# Fitting a nanobody to a helical site of mixed chemistry

A surface that combines hydrophobic side chains, exposed backbone and charges of both signs asks a binder to pack, hydrogen bond and balance charge all at once. Here the surface belongs to the 2-oxoglutarate dehydrogenase E1 component of Sphingomonas, possibly a single domain of it. Every structure and binding outcome below comes from computational prediction, and none is measured.

Target sequence: MKLVDYLEAHSLTHEQFAGILGCSQPTVTRFVHGIRRPSRFLMRRIAEATGGVVTPNDFLDESPPPFQDPPRRHRRTAPGMATA

Starting nanobody: QVQLVESGGGSVQAGGSLRLSCAASGSTFSSYFMGWYRQAPGKQRELVAAIPSNGKEIYADFVKGRFTISRDNAKNTVYLQMNSLKPEDTAVYYCKAWLGYDDGDTEPPDYWGQGTQVTVSS

Residues are numbered sequentially along each chain, without an antibody numbering scheme. Each step makes substitutions in the nanobody and compares the result with the baseline, the best design so far, which stays in place unless a variant comes out ahead.

## Step 1: D110T

What does D110T do in CDR3? Predicted affinity decreases sharply. The binder's Asp110 forms salt bridges with target Arg44 and Arg45, despite lying near target Glu48. Neutral threonine cannot pair with these charges, which may explain why no reliable pose emerges.

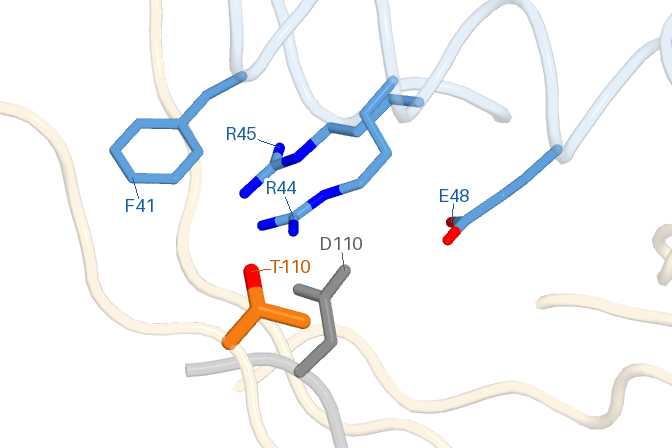
D110T beside target Arg44, Arg45 and Glu48, with the old side chain gray, the new one orange and target residues blue. In every panel, a dashed line is a polar contact in that particular model; a bond that most other predictions lack is treated as absent in the text.

## Step 2: P52Y/G100P/Y101V

How does P52Y/G100P/Y101V, spanning CDR2 and CDR3, fare? It comes out far behind in the prediction. In the baseline, Pro52 rests on target Gly19 and Gly100 grazes target Gly22. Tyr101 makes a backbone-to-backbone hydrogen bond with that Gly22 and packs against target Phe41 and Leu42. The variant's placement is uncertain, and no single substitution can be blamed.

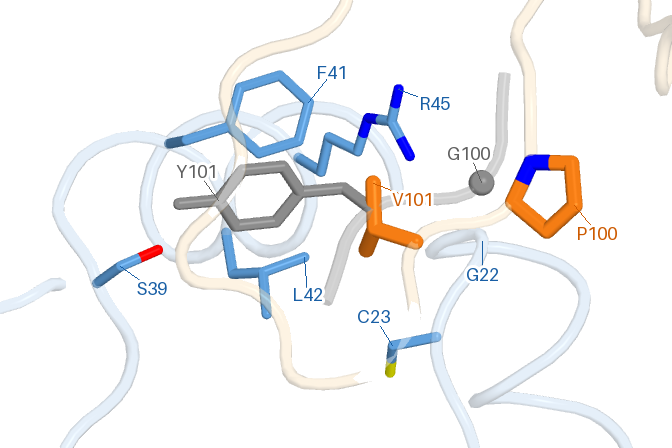
Y101V and G100P with target Gly22, Phe41 and Leu42.

## Step 3: A50Y

What follows from A50Y in CDR2? The variant is predicted to bind much worse. The binder's Ala50 only brushes target Ile20, and with tyrosine there the complex has no dependable arrangement. The ring probably needs more room than the interface offers.

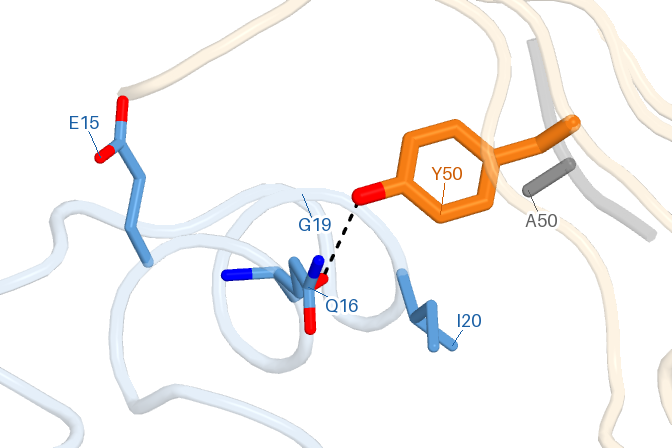
A50Y near target Gly19 and Ile20.

## Step 4: P52R/G100R/Y101Q

What about P52R/G100R/Y101Q in CDR2 and CDR3? Predicted affinity decreases. Arg52 scarcely reaches target Gly19, and Arg100 skims target Gly22, Cys23 and Ser24. Gln101 keeps the backbone bond and the contact with target Phe41 but loses Leu42. Looser packing may outweigh the new hydrogen bonds from binder Asp102 to target Ser24 and Thr27.

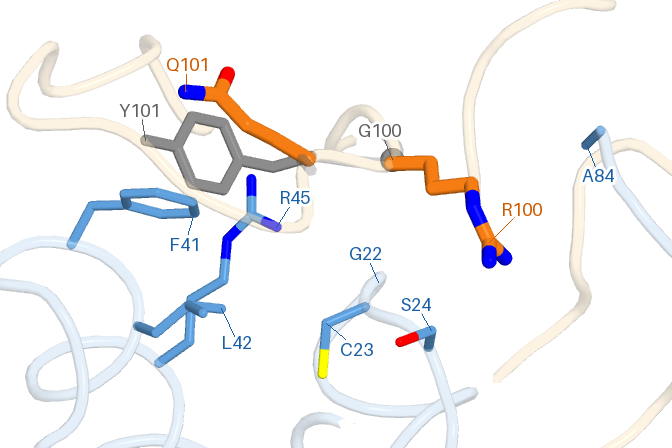
Y101Q and G100R with target Gly22, Ser24, Phe41 and Leu42.

## Step 5: D110N

How does D110N in CDR3 compare? It is predicted to bind worse. Asparagine resembles aspartate in shape but has no charge, and the salt bridges to target Arg44 and Arg45 fade to faint contact. Binder Pro108 also leaves target Phe41, though hydrogen bonds form elsewhere. Taken with threonine, this suggests that the negative charge matters.

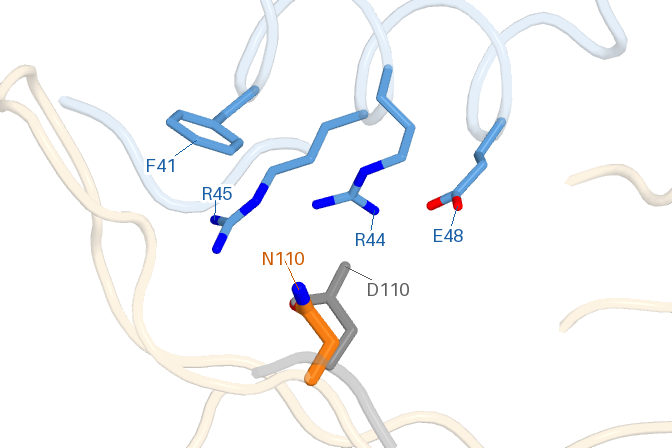
D110N with target Phe41, Arg44 and Arg45.

## Step 6: F33Y/K56Y/W98D

What happens with F33Y/K56Y/W98D, one substitution per CDR? The design falls far behind in the prediction. In the baseline, Phe33 covers target Gly19 and Gly22, and Lys56 pairs with target Glu15. Trp98 lies against target Ile20 and Arg45 and hydrogen bonds to the Ile20 backbone. The variant finds no convincing pose. Trading that ring for a small acid is one possible cause.

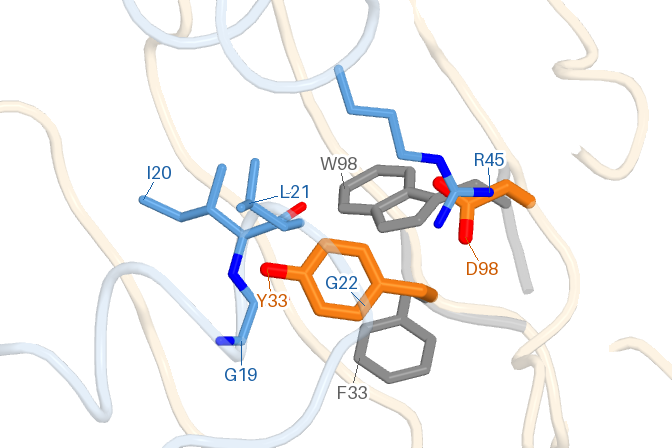
W98D and F33Y laid onto the earlier design's pose, with target Gly19, Ile20 and Arg45.

## Step 7: D103E

What does D103E bring to CDR3? Predicted affinity increases, and this becomes the baseline. Binder Asp103 forms a salt bridge with target Arg36, whereas glutamate, one methylene longer, hydrogen bonds to target Ser39. That exchange does not by itself explain the gain.

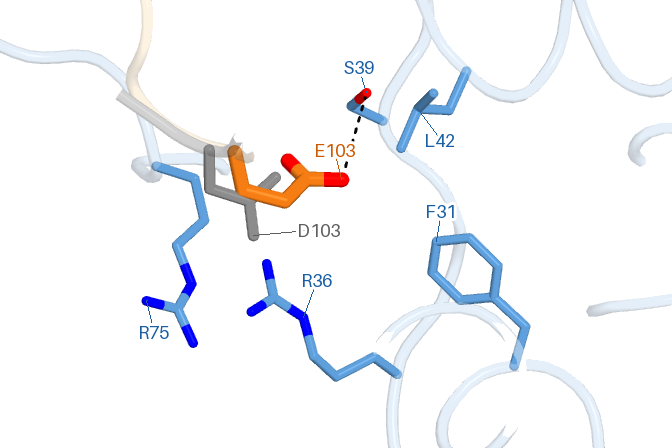
D103E with target Arg36 and Ser39, the old binder laid onto the new pose.

## Step 8: E103S

And E103S at the same position? Predicted affinity is essentially unchanged, so Glu103 stays. Serine makes no lasting contact, while binder Asp102 gains contacts with target Cys23 and Thr27. The bond to target Ser39 appears dispensable.

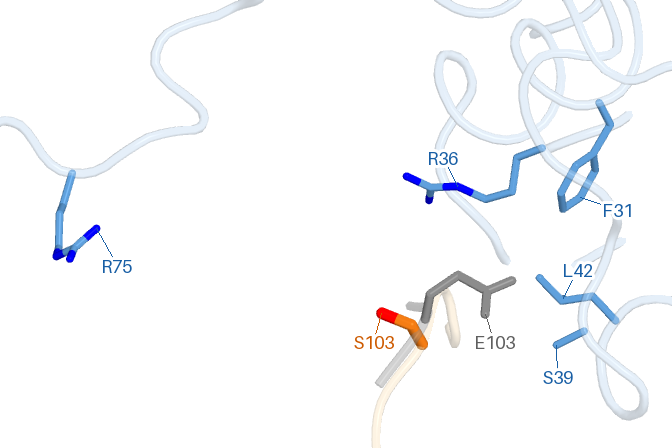
E103S near target Arg36 and Ser39.

## Step 9: G104Q

Where does G104Q in CDR3 lead? The variant comes out behind in the prediction. Binder Gly104 lightly touches target Arg76, and glutamine finds no steady partner. The contacts explain little, though the loop may rely on glycine's flexibility.

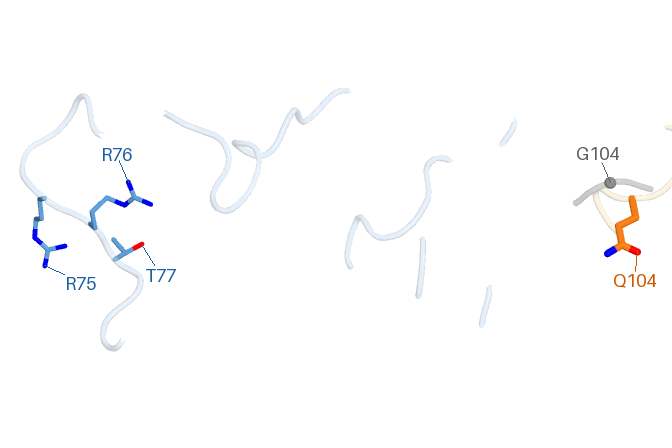
G104Q near target Arg75, Arg76 and Thr77.

## Step 10: E107M

What is the effect of E107M in CDR3? It draws about level in the prediction and is not kept. Binder Glu107 packs against target Phe41 and forms a salt bridge with Arg76. Methionine retains Phe41 and gives up the bridge for packing on target Arg45. With other contacts shifting too, gains and losses seem to cancel.

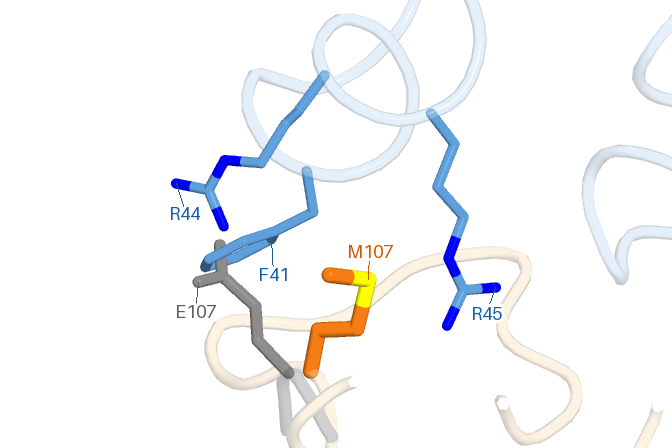
E107M with target Phe41 and Arg45, the old binder laid onto the new pose.

## Step 11: Y101E

How does Y101E in CDR3 perform? Predicted affinity decreases greatly. Glutamate preserves the backbone bond to target Gly22 and still meets Phe41, but it loses Leu42, and binder Glu103 lets go of target Ser39. A charged side chain is probably a poor replacement for a ring on this hydrophobic patch.

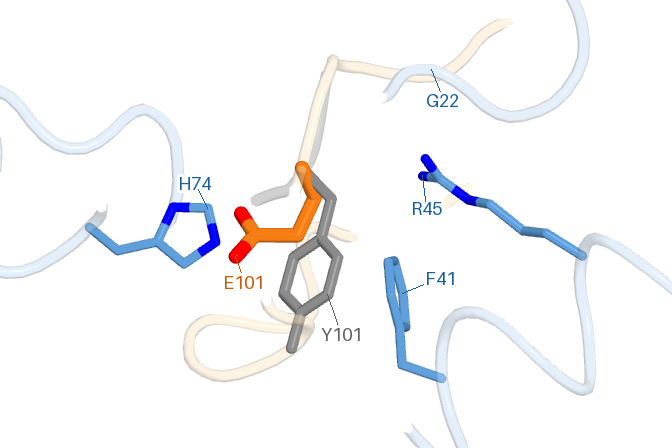
Y101E with target Gly22 and Phe41, the old binder laid onto the new pose.

## Step 12: K96Y

What comes of K96Y at the base of CDR3? The design is predicted to bind far worse. Binder Lys96 forms a salt bridge with target Glu48, although target Arg44 and Arg45 are close by. The tyrosine variant cannot be placed with confidence, perhaps because of the lost charge, the added bulk or both.

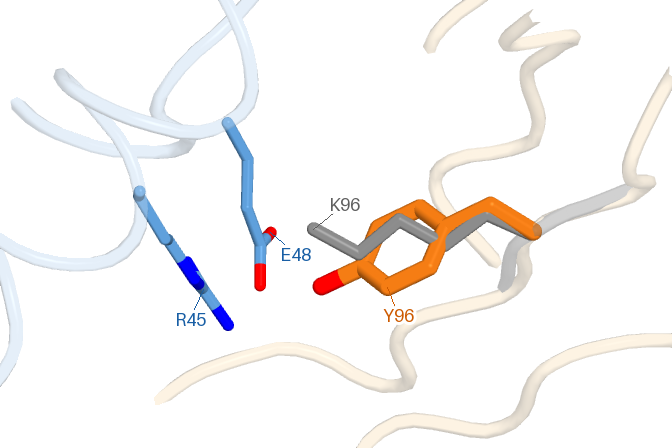
K96Y laid onto the earlier design's pose, with target Arg45 and Glu48.

## Step 13: Y59F/Y101F/D105Q

How does Y59F/Y101F/D105Q, in CDR2 and CDR3, turn out? Predicted affinity decreases. Binder position 59 still grazes target Leu12, Phe101 keeps tyrosine's contacts, and position 105 has no stable partner before or after. Binder Glu103 loses target Ser39, but step 8 tolerates that loss, so the contacts leave this result unexplained.

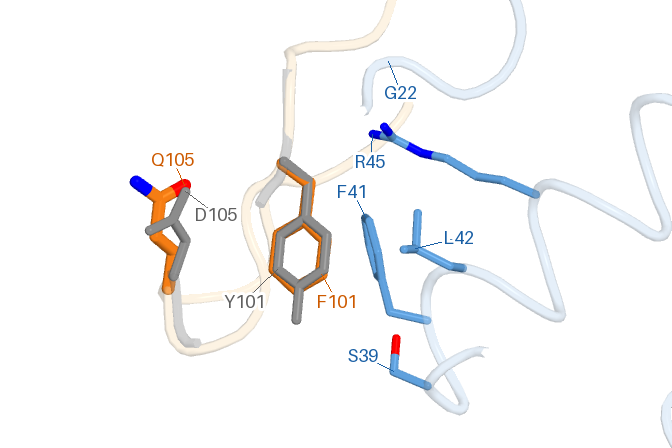
Y101F and D105Q with target Ser39, Phe41 and Leu42.

## Step 14: I58V/Y59H/P108K

What does I58V/Y59H/P108K do across CDR2 and CDR3? It is predicted to bind about as well, and the baseline stands. Val58 keeps target Gln16 and Ile20 but loses Gly19, and His59 drops the faint contact with target Leu12. Lys108 only skims target Phe41, where proline packs, and Arg45. Together, these losses appear tolerable.

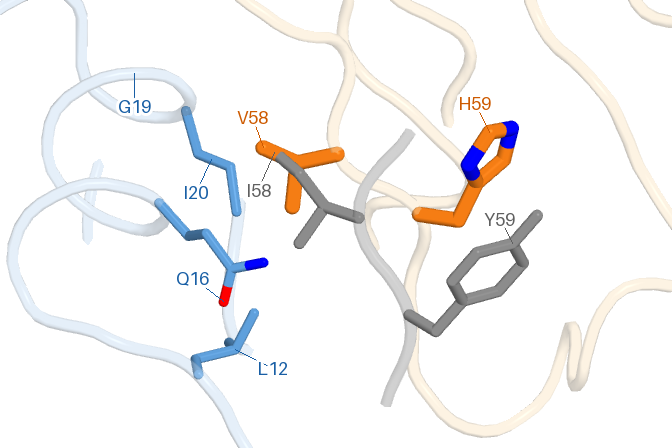
I58V and Y59H with target Leu12, Gln16, Gly19 and Ile20.

## Step 15: W98Y

What results from W98Y in CDR3? The variant comes out ahead in the prediction and becomes the baseline. Like tryptophan, tyrosine packs against target Ile20 and Arg45 and hydrogen bonds to the Ile20 backbone. It adds a bond to the target's Gly19 backbone and packing on Leu21 and Gly22. The slimmer ring and its hydroxyl seem to fit this helix end more closely.

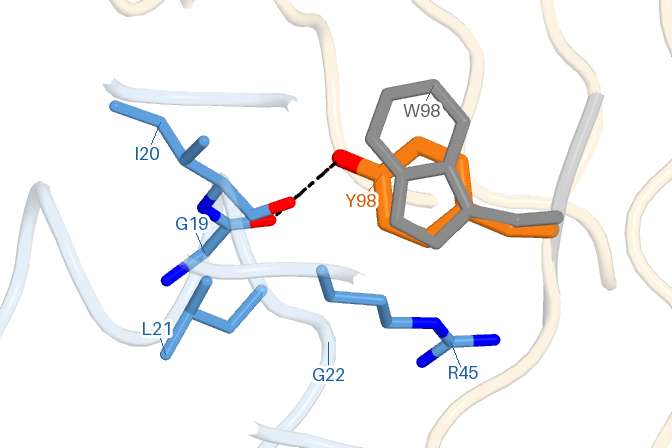
W98Y with target Gly19, Ile20, Leu21, Gly22 and Arg45.

## Step 16: L99R

What does L99R do next door in CDR3? Predicted affinity holds roughly steady, and leucine stays. Both residues hydrogen bond to target Arg45 through their own backbone, which probably makes the side chain matter little.

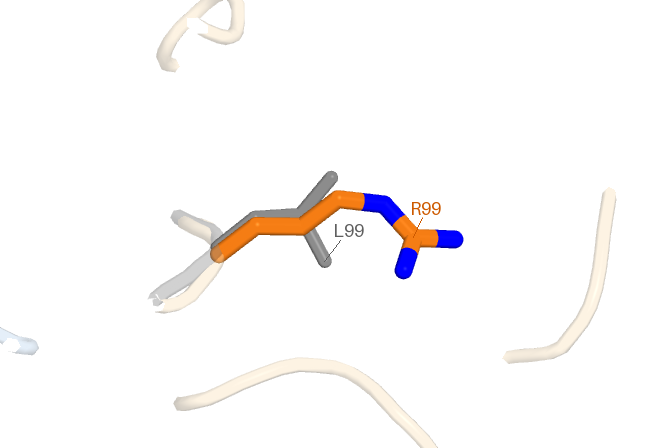
L99R, with no target residue close enough to be drawn.

## Step 17: F33Y/D102H/E103I

How does F33Y/D102H/E103I, in CDR1 and CDR3, compare? It is predicted to bind much worse. Tyr33 keeps target Gly19 but trades Gly22 for Ile20. Binder Asp102 packs against target Cys23 and hydrogen bonds to Ser24 and Thr27, and histidine keeps none of this. Ile103 loses target Ser39. The missing Asp102 bonds are a plausible cause, though not an isolated one.

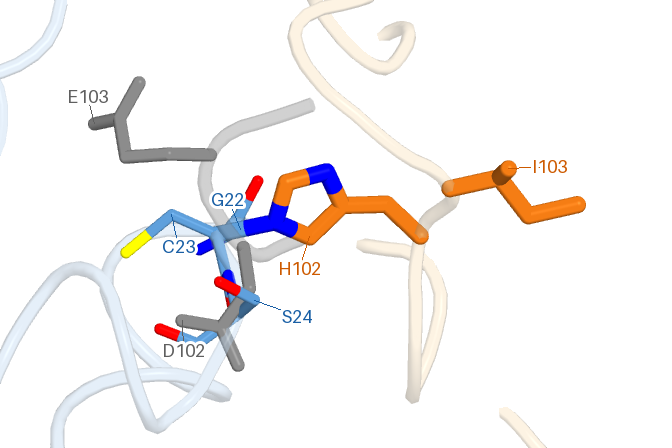
E103I and D102H with target Gly22, Cys23 and Ser24, the old binder laid onto the new pose.

## Step 18: K56M/G100N/D105E

What follows K56M/G100N/D105E in CDR2 and CDR3? Predicted affinity increases, and all three substitutions enter the baseline. Met56 packs against target Glu15 in place of lysine's salt bridge. Asn100 hydrogen bonds to the target's Cys23 backbone, where glycine only grazes Gly22. Position 105 still lacks a steady partner. Binder Ala50 settles onto target Ile20, while binder Leu47 leaves target Ala49. The credit cannot be divided among the substitutions.

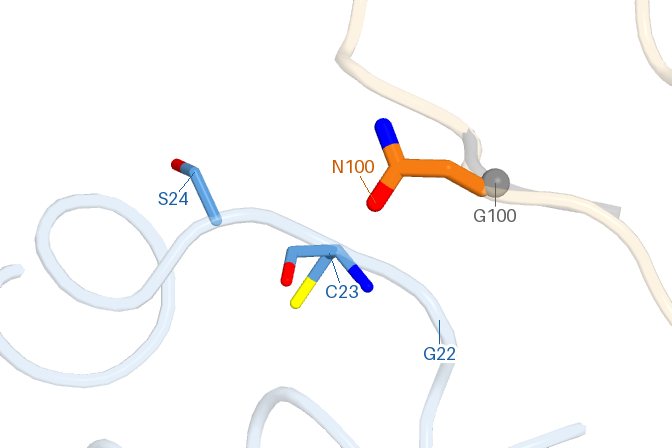
G100N with target Gly22, Cys23 and Ser24.

## Step 19: Y101W/P108Y/D110H

How does Y101W/P108Y/D110H in CDR3 fare? It lands far behind in the prediction, without a trustworthy pose. Binder Tyr101 and Pro108 both pack against target Phe41, so larger rings may crowd it. Histidine also removes the charge that pairs with target Arg44 and Arg45. Either effect could contribute.

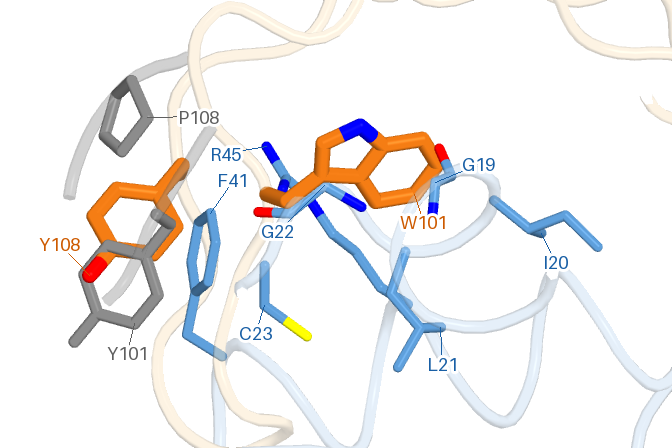
Y101W and P108Y laid onto the earlier design's pose, with target Gly22, Phe41 and Arg45.

## What this target wants

The best design, from step 18, carries K56M/W98Y/G100N/D103E/D105E. It is predicted to bind far better than the starting nanobody, with a confidently modelled interface.

Its sequence: QVQLVESGGGSVQAGGSLRLSCAASGSTFSSYFMGWYRQAPGKQRELVAAIPSNGMEIYADFVKGRFTISRDNAKNTVYLQMNSLKPEDTAVYYCKAYLNYDEGETEPPDYWGQGTQVTVSS

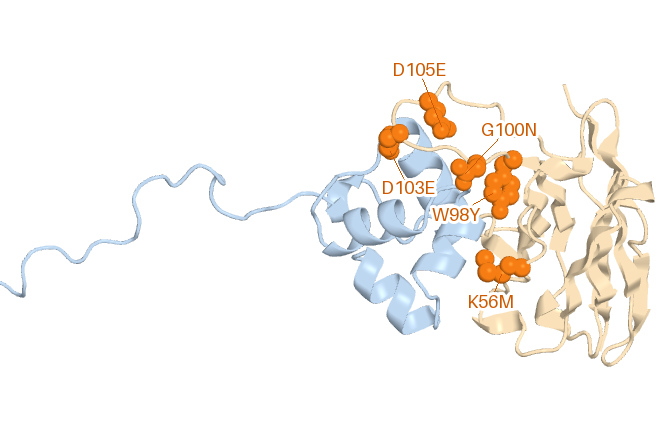
The final complex, with the target pale blue, the binder pale orange and side chains that differ from the start as orange spheres.

The predictions favor complementary charges along one target helix: aspartate at binder position 110 for Arg44 and Arg45, and lysine at binder position 96 for Glu48. They also favor two tyrosines in CDR3. Tyr98 combines packing and backbone hydrogen bonds along target Gly19 to Gly22, and Tyr101 covers target Phe41 and Leu42. Around target Ile20, the binder supplies nonpolar Leu47, Ala50 and Ile58.

Glutamate is preferred to aspartate at binder position 103, although serine does about as well. Met56, Asn100 and Glu105 are supported only as a set, while positions 99 and 107 tolerate the alternatives tried. The predictions argue against neutralizing binder Asp110, putting tyrosine at 50 or 96, placing an acid at 101, or replacing Gly104 with glutamine.